Fitting a Minibinder to the Strands of Major Sperm Protein

A site built largely from β-strands poses a problem of chemical matching. Its exposed backbone groups are already hydrogen-bonded to water, and a binder that covers them must repay that loss while accommodating the charged, aromatic and aliphatic side chains nearby. Here the site belonged to the major sperm protein of Caenorhabditis, and the binder was a 63-residue miniprotein. All structures and binding effects were computed, and none was measured.

Target sequence: MAQSVPPGDIQTQPNAKIVFNAPYDDKHTYHIKVINSSARRIGYGIKTTNMKRLGVDPPCGVLDPKEAVLLAVSCDAFAYGQEDTNNDRITVEWTNTPDGAAKQFRREWFQGDGMVRRKNLPIEYNP

Starting binder: SRRRERLARIVRERLQPLADEAGEEPEIVIEEVRASRGARRVVYDVTVFLGDKVINLRITVRD

This is the structural model for those sequences.
Amino acid sequence: MAQSVPPGDIQTQPNAKIVFNAPYDDKHTYHIKVINSSARRIGYGIKTTNMKRLGVDPPCGVLDPKEAVLLAVSCDAFAYGQEDTNNDRITVEWTNTPDGAAKQFRREWFQGDGMVRRKNLPIEYNP
Amino acid sequence: SRRRERLARIVRERLQPLADEAGEEPEIVIEEVRASRGARRVVYDVTVFLGDKVINLRITVRD
């Protein structure tokens, strides 16, 4: 029944894009914040355009109303200027958790008929 | 660690004018990248949350 209700909003910091800075000859790890600004508990998951070079930790979780989480976003070393990175992004996906569910992420929440919302955060690589 | 605490203080001091302008206190998250034994340096990736702004910095600290 809770999953028949559309998921409310989240907020992210940064709101619009994630920025990495040169040089790219070793791994960079910065942080972003995801805030459940809605009135219901959500489950969230993170997808990236390049799972081999871009990492997010934790990659999924559960947020009560008004709860926030810090996500470590990493980028492994790469040949900047030689790889096409123009479409690199992080996607935050989220859905309401079922009523009575334990506060523990379950992948199946995203596999049913409940609504799933998404927010893209493009990645910019400063030279 | 003492280096991490010192770094947080330095970053806060450098950002205090921006923090005063924004009316917000910065939240600082520090990730150690590497330490150089020979050069007595530690390299950090630092994320600063300041209101709705996020600033990413790479900082080298010498002993």

In the starting model, the binder's first strand formed salt bridges from Glu27 and Arg34 to target Lys33 and Asp26, respectively, with Val29 and Glu31 resting on the target between them. Its second strand presented Asp45, Thr47 and Phe49, and its third Val54, Asn56 and Arg58. Every mutation was made in the binder, and each mutant was compared with the parent, the best design up to that point.

1. The Asp45Ser mutant was predicted to bind worse. Asp45 had hydrogen-bonded to the backbone of target Thr29 and lain against Thr29 and Tyr30, whereas the mutant had no reliable binding position. Serine, shorter and uncharged, may have been unable to make the same bond.

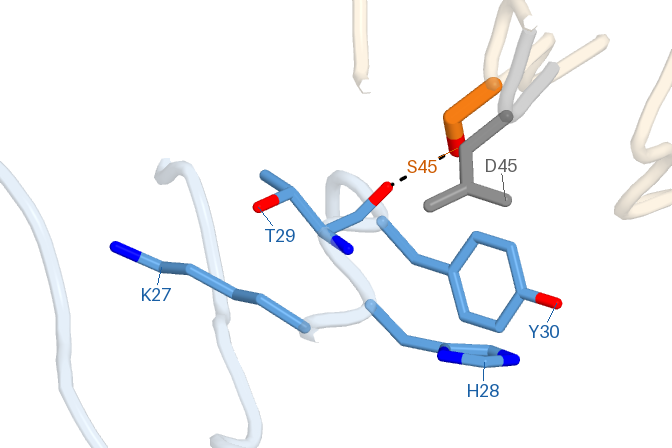
Asp45Ser is shown beside target Thr29 and Tyr30, with the old side chain gray, the new one orange and target residues blue. Throughout, dashed lines are the polar contacts of just the one model drawn; the text follows the consensus of the predictions, so the two can differ.

2. After Arg58Ile, the modelled interface was far less stable. Arg58 had formed a salt bridge with target Asp26 and hydrogen bonds to His28 and the Lys27 backbone. The mutant could not be placed with confidence, probably because isoleucine offers neither the reach nor the polar groups of arginine.

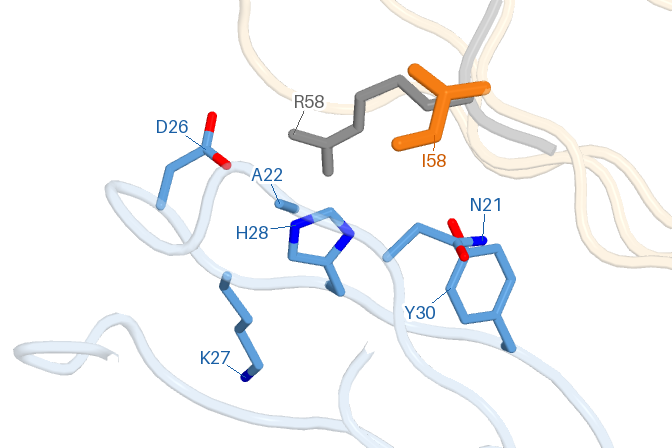
Arg58Ile is overlaid on the parent's pose near target Asp26, Lys27 and His28.

3. The Asp45Gln mutant was expected to lose much of its affinity. No dependable complex emerged to show whether the bond to target Thr29 survived. Glutamine can form hydrogen bonds, so polarity alone appeared insufficient here.

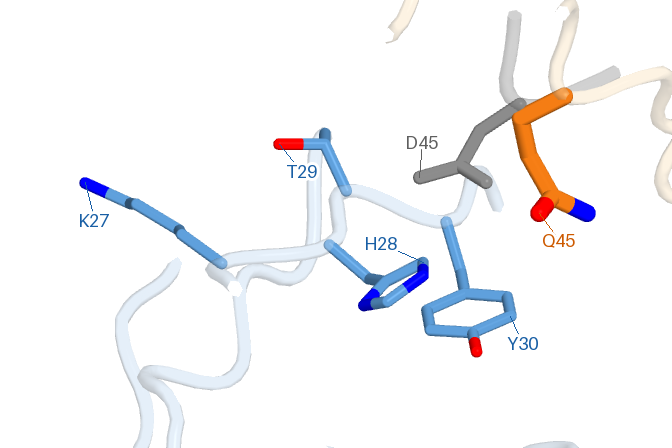
Asp45Gln is shown with target His28, Thr29 and Tyr30.

4. Predicted affinity after Thr47Ile stood far below that of the parent. Thr47 had rested on target His31 and hydrogen-bonded to its backbone, but the mutant's placement was uncertain. Isoleucine keeps the β-branch while replacing the hydroxyl with a larger, nonpolar group, which suggested that the hydroxyl or the compact fit mattered.

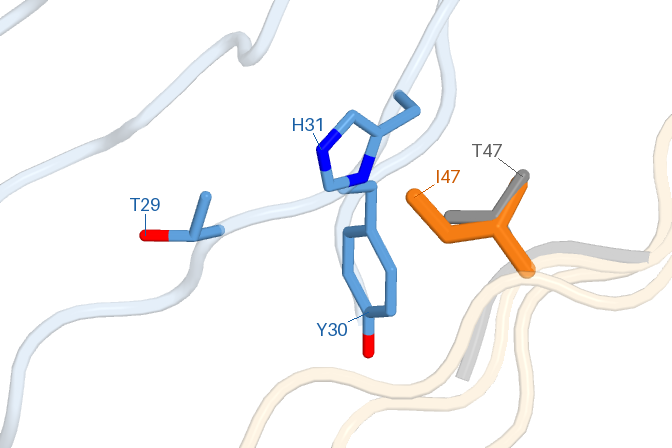
Thr47Ile is overlaid on the parent's pose beside target Thr29, Tyr30 and His31.

5. In brief, the prediction for Thr47Asn was much worse. Threonine's contacts with target His31 gave way to a poorly defined complex. Although asparagine is polar, its amide lies farther from the main chain than threonine's hydroxyl and may have missed the backbone partner.

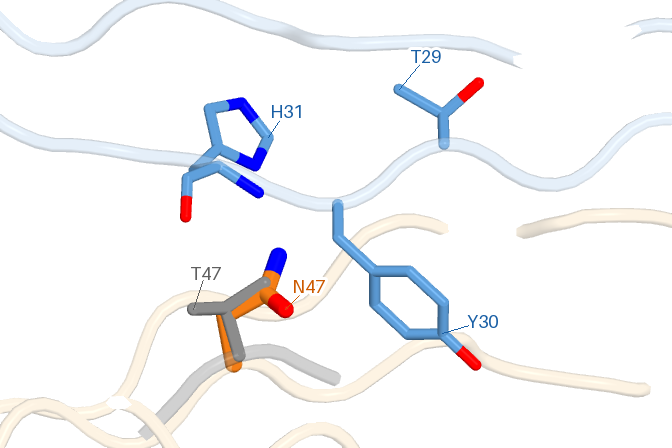
Thr47Asn is superimposed on the parent's pose near target Thr29, Tyr30 and His31.

6. Where Leu57Phe was made, computed affinity was roughly preserved. Both side chains, on the binder's third strand, only grazed target Tyr30, so the ring apparently found little extra surface to cover. The parent was retained.

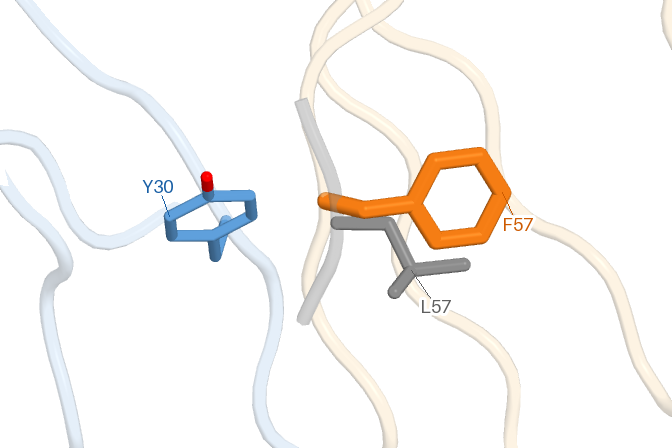
Leu57Phe is shown with target Tyr30.

7. The Val54Leu mutant was predicted to bind far worse. Valine had nestled against target Gln13 and Pro14, while leucine yielded no trustworthy arrangement. The longer side chain may have fitted poorly, or the binder's strand may have depended on valine's preference for β-structure.

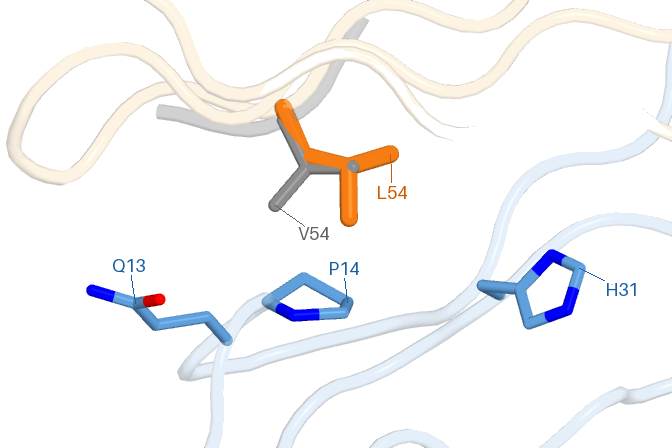
Val54Leu is shown near target Gln13, Pro14 and His31.

8. After Val29Arg, the computed interface was much less stable. Binder Val29 had lain against target His31, and the mutant could not be positioned reliably. A long, charged side chain was plausibly a poor replacement for this compact, nonpolar contact.

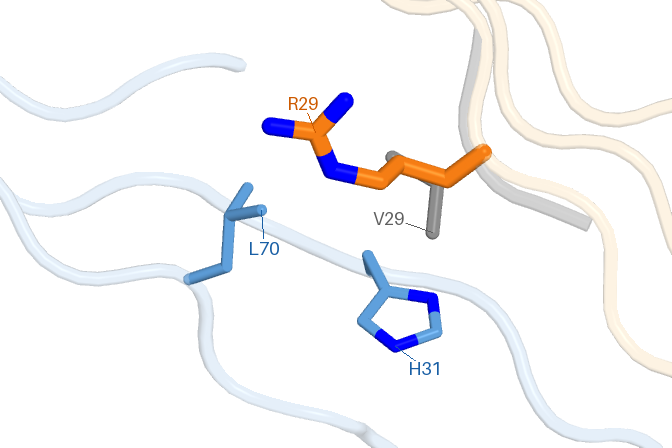
Val29Arg is overlaid on the parent's pose beside target His31 and Leu70.

9. The Asp45Met mutant was expected to suffer a large loss of affinity. Its binding geometry was unresolved. Methionine could in principle cover target Thr29 and Tyr30, but nonpolar bulk apparently could not replace aspartate's hydrogen bond to the backbone.

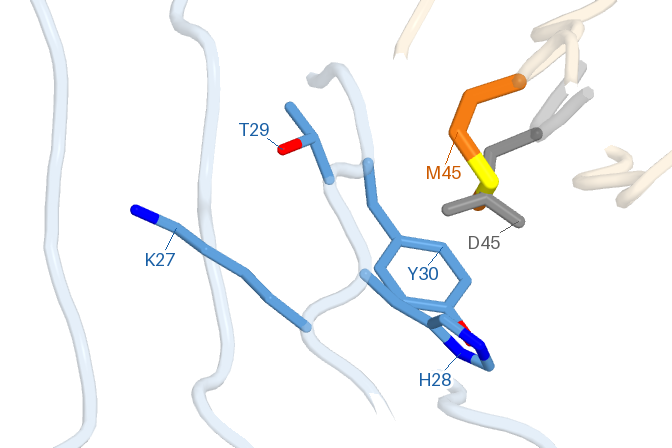
Asp45Met is shown beside target His28, Thr29 and Tyr30.

10. Modelled affinity after Arg58Tyr stood below that of the parent. No convincing arrangement replaced arginine's network with target Asp26, Lys27 and His28. Tyrosine cannot form the salt bridge, although its ring and hydroxyl might explain why it cost less than isoleucine.

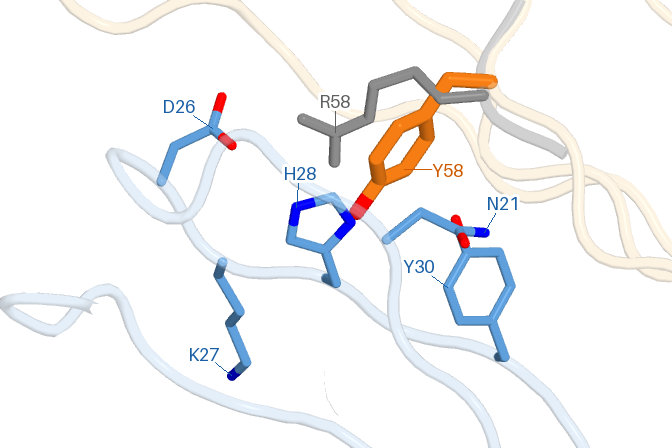
Arg58Tyr is superimposed on the parent's pose near target Asp26, Lys27 and His28.

11. The computed verdict on Ile30Pro was far better. Neither residue at this first-strand position made a persistent contact with the target, so the contacts did not explain the gain. Proline restricts backbone rotation and might have favored a useful strand shape, but this remained conjecture. The mutant became the parent.

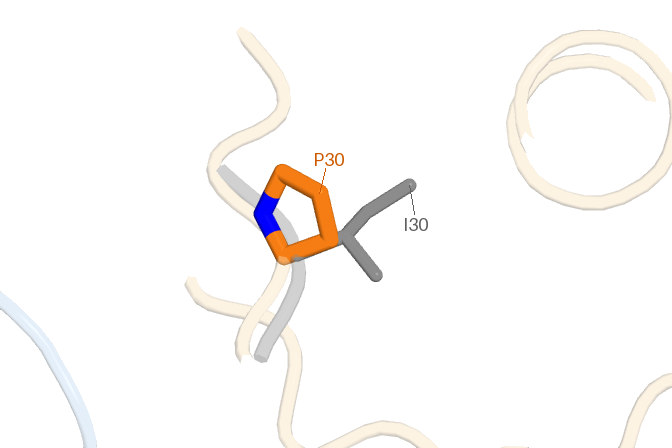
Ile30Pro is shown with no target residue close enough to be drawn.

12. Where Phe49Leu was made, predicted affinity fell steeply. The phenylalanine ring had spanned a patch including target Gln13, Ile32, Lys33 and Leu70, whereas the mutant had no well-defined position. Leucine is also hydrophobic, but probably lacked the breadth and flatness to cover this surface.

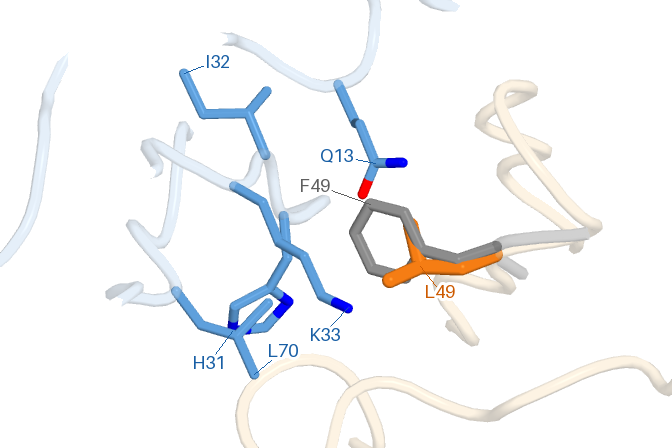
Phe49Leu is overlaid on the parent's pose among target Gln13, Ile32, Lys33 and Leu70.

13. The Leu57Arg mutant was predicted to bind better. Leucine had brushed target Tyr30, and arginine brushed both Tyr30 and Asn21. Such faint contacts hardly accounted for the gain, though a charged group may have suited the margin of the interface. This mutant, carrying Ile30Pro/Leu57Arg, became the parent.

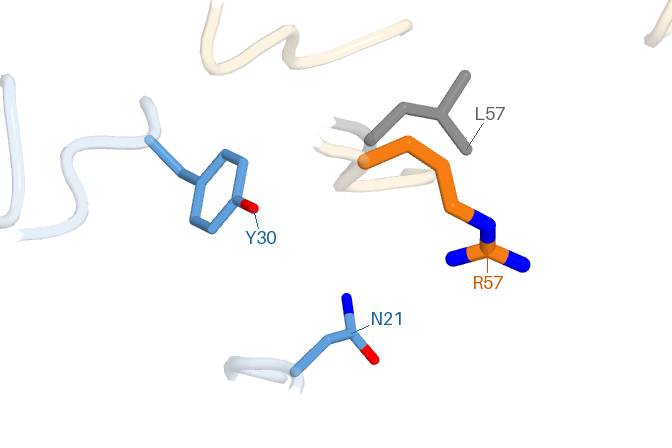
Leu57Arg is shown with target Asn21 and Tyr30.

14. After Asp45Glu, the modelled interface was far less stable. Glutamate kept the bond to the target Thr29 backbone and the packing against His28 and Tyr30, and even added a hydrogen bond to His28. However, binder Asn56 lost its bonds to target Val19 and Asn21, and binder Arg58 no longer rested on target His28. The extra methylene apparently bought local contacts at the expense of the neighboring strand.

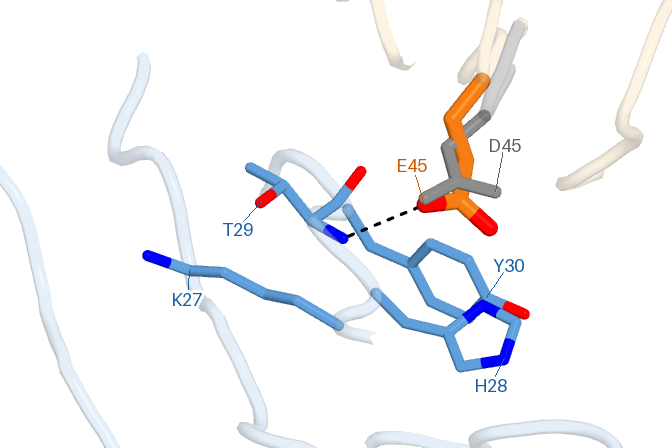
Asp45Glu is shown near target His28, Thr29 and Tyr30.

15. The Asn56Phe mutant was expected to keep about the parent's affinity. Asn56 had hydrogen-bonded to the backbone of target Val19 and, through its own backbone, to target Asn21. Phenylalanine instead lay against target Ile18, Val19, Phe20 and Tyr30, while binder Asp45 gained a hydrogen bond to that tyrosine. The new contacts seemed to offset the lost ones, and the parent was retained.

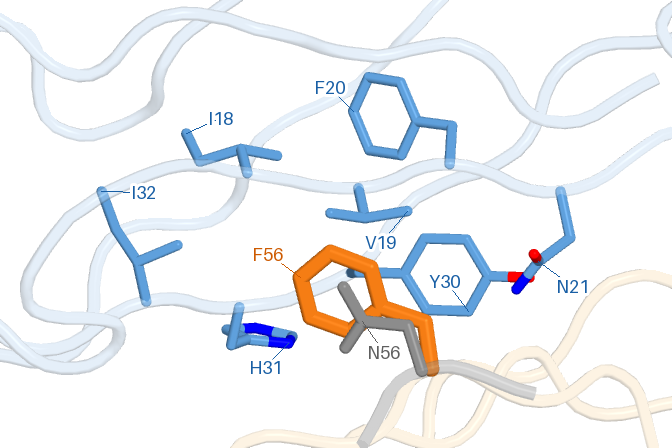
Asn56Phe is shown among target Ile18, Val19, Phe20, Asn21 and Tyr30.

16. Computed affinity after Phe49Tyr stood below that of the parent. Tyrosine still touched target Gln13, Lys33 and Leu70 and added a hydrogen bond to the His31 backbone, but it lost contact with Ile32. Accommodating the hydroxyl may have drawn the ring away from more valuable nonpolar packing.

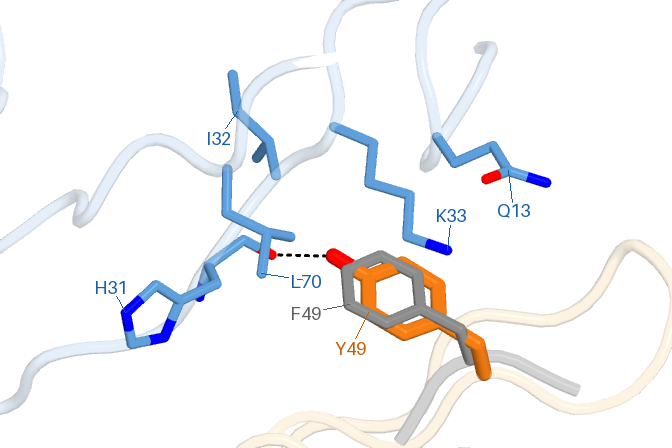
Phe49Tyr is shown with target Gln13, His31, Ile32, Lys33 and Leu70.

17. For Val54Leu, now made in the Ile30Pro/Leu57Arg parent, the prediction was again much worse. Valine's fit against target Gln13 and Pro14 once more gave way to an uncertain complex. The same result in both backgrounds suggested a local preference that gains elsewhere could not overcome.

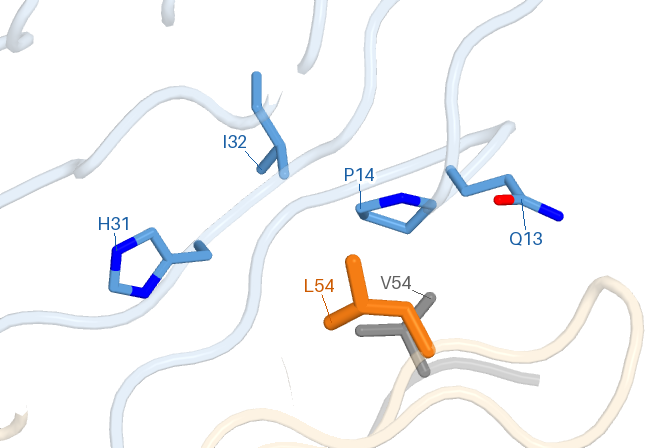
Val54Leu is overlaid on the parent's pose near target Gln13 and Pro14.

18. Where Asn56Asp was made, predicted affinity dropped sharply. Aspartate stayed against target Tyr30 but lost the bonds to Val19 and Asn21. Binder Asp45 also lost its packing on target Tyr30, although binder Thr47 gained a hydrogen bond to target His31. A carboxylate cannot donate a hydrogen bond as an amide can, and, unlike phenylalanine, it probably brought a desolvation cost with no compensating packing.

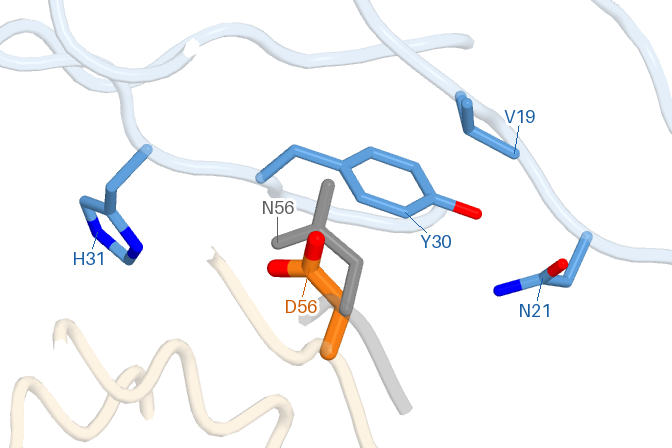
Asn56Asp is shown beside target Val19, Asn21, Tyr30 and His31.

The best design was Ile30Pro/Leu57Arg, which had a confidently modelled interface and was predicted to bind far better than the starting binder.

Final sequence: SRRRERLARIVRERLQPLADEAGEEPEIVPEEVRASRGARRVVYDVTVFLGDKVINRRITVRD

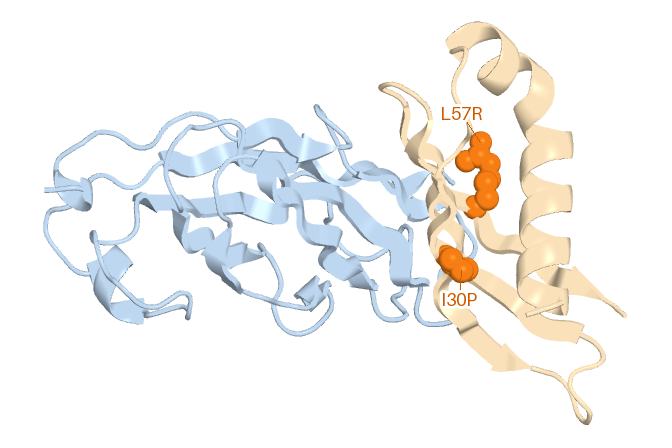
The whole final complex is shown with the target pale blue, the binder pale orange and the side chains from Ile30Pro/Leu57Arg as orange spheres.

Overall, the predictions favored a binder that met the target's backbone with short polar side chains: Asp45 for target Thr29, Thr47 for target His31 and Asn56 for target Val19, although phenylalanine served about equally at position 56. They favored the unsubstituted ring of binder Phe49 over target Ile32 and Leu70, compact valines at binder positions 29 and 54, and the long, cationic Arg58 beside target Asp26. The flanking salt bridges from binder Glu27 and Arg34 persisted but were not tested.

The changes to avoid, by these predictions, were longer side chains at binder positions 29, 45 and 54, loss of charge at 45 or 58, replacement of the hydroxyl at 47, a smaller or hydroxylated side chain at 49, and a negative charge at 56. The computed gains came from keeping the main contact residues intact and placing proline at position 30 and arginine at position 57, where the binder touched the target little or not at all.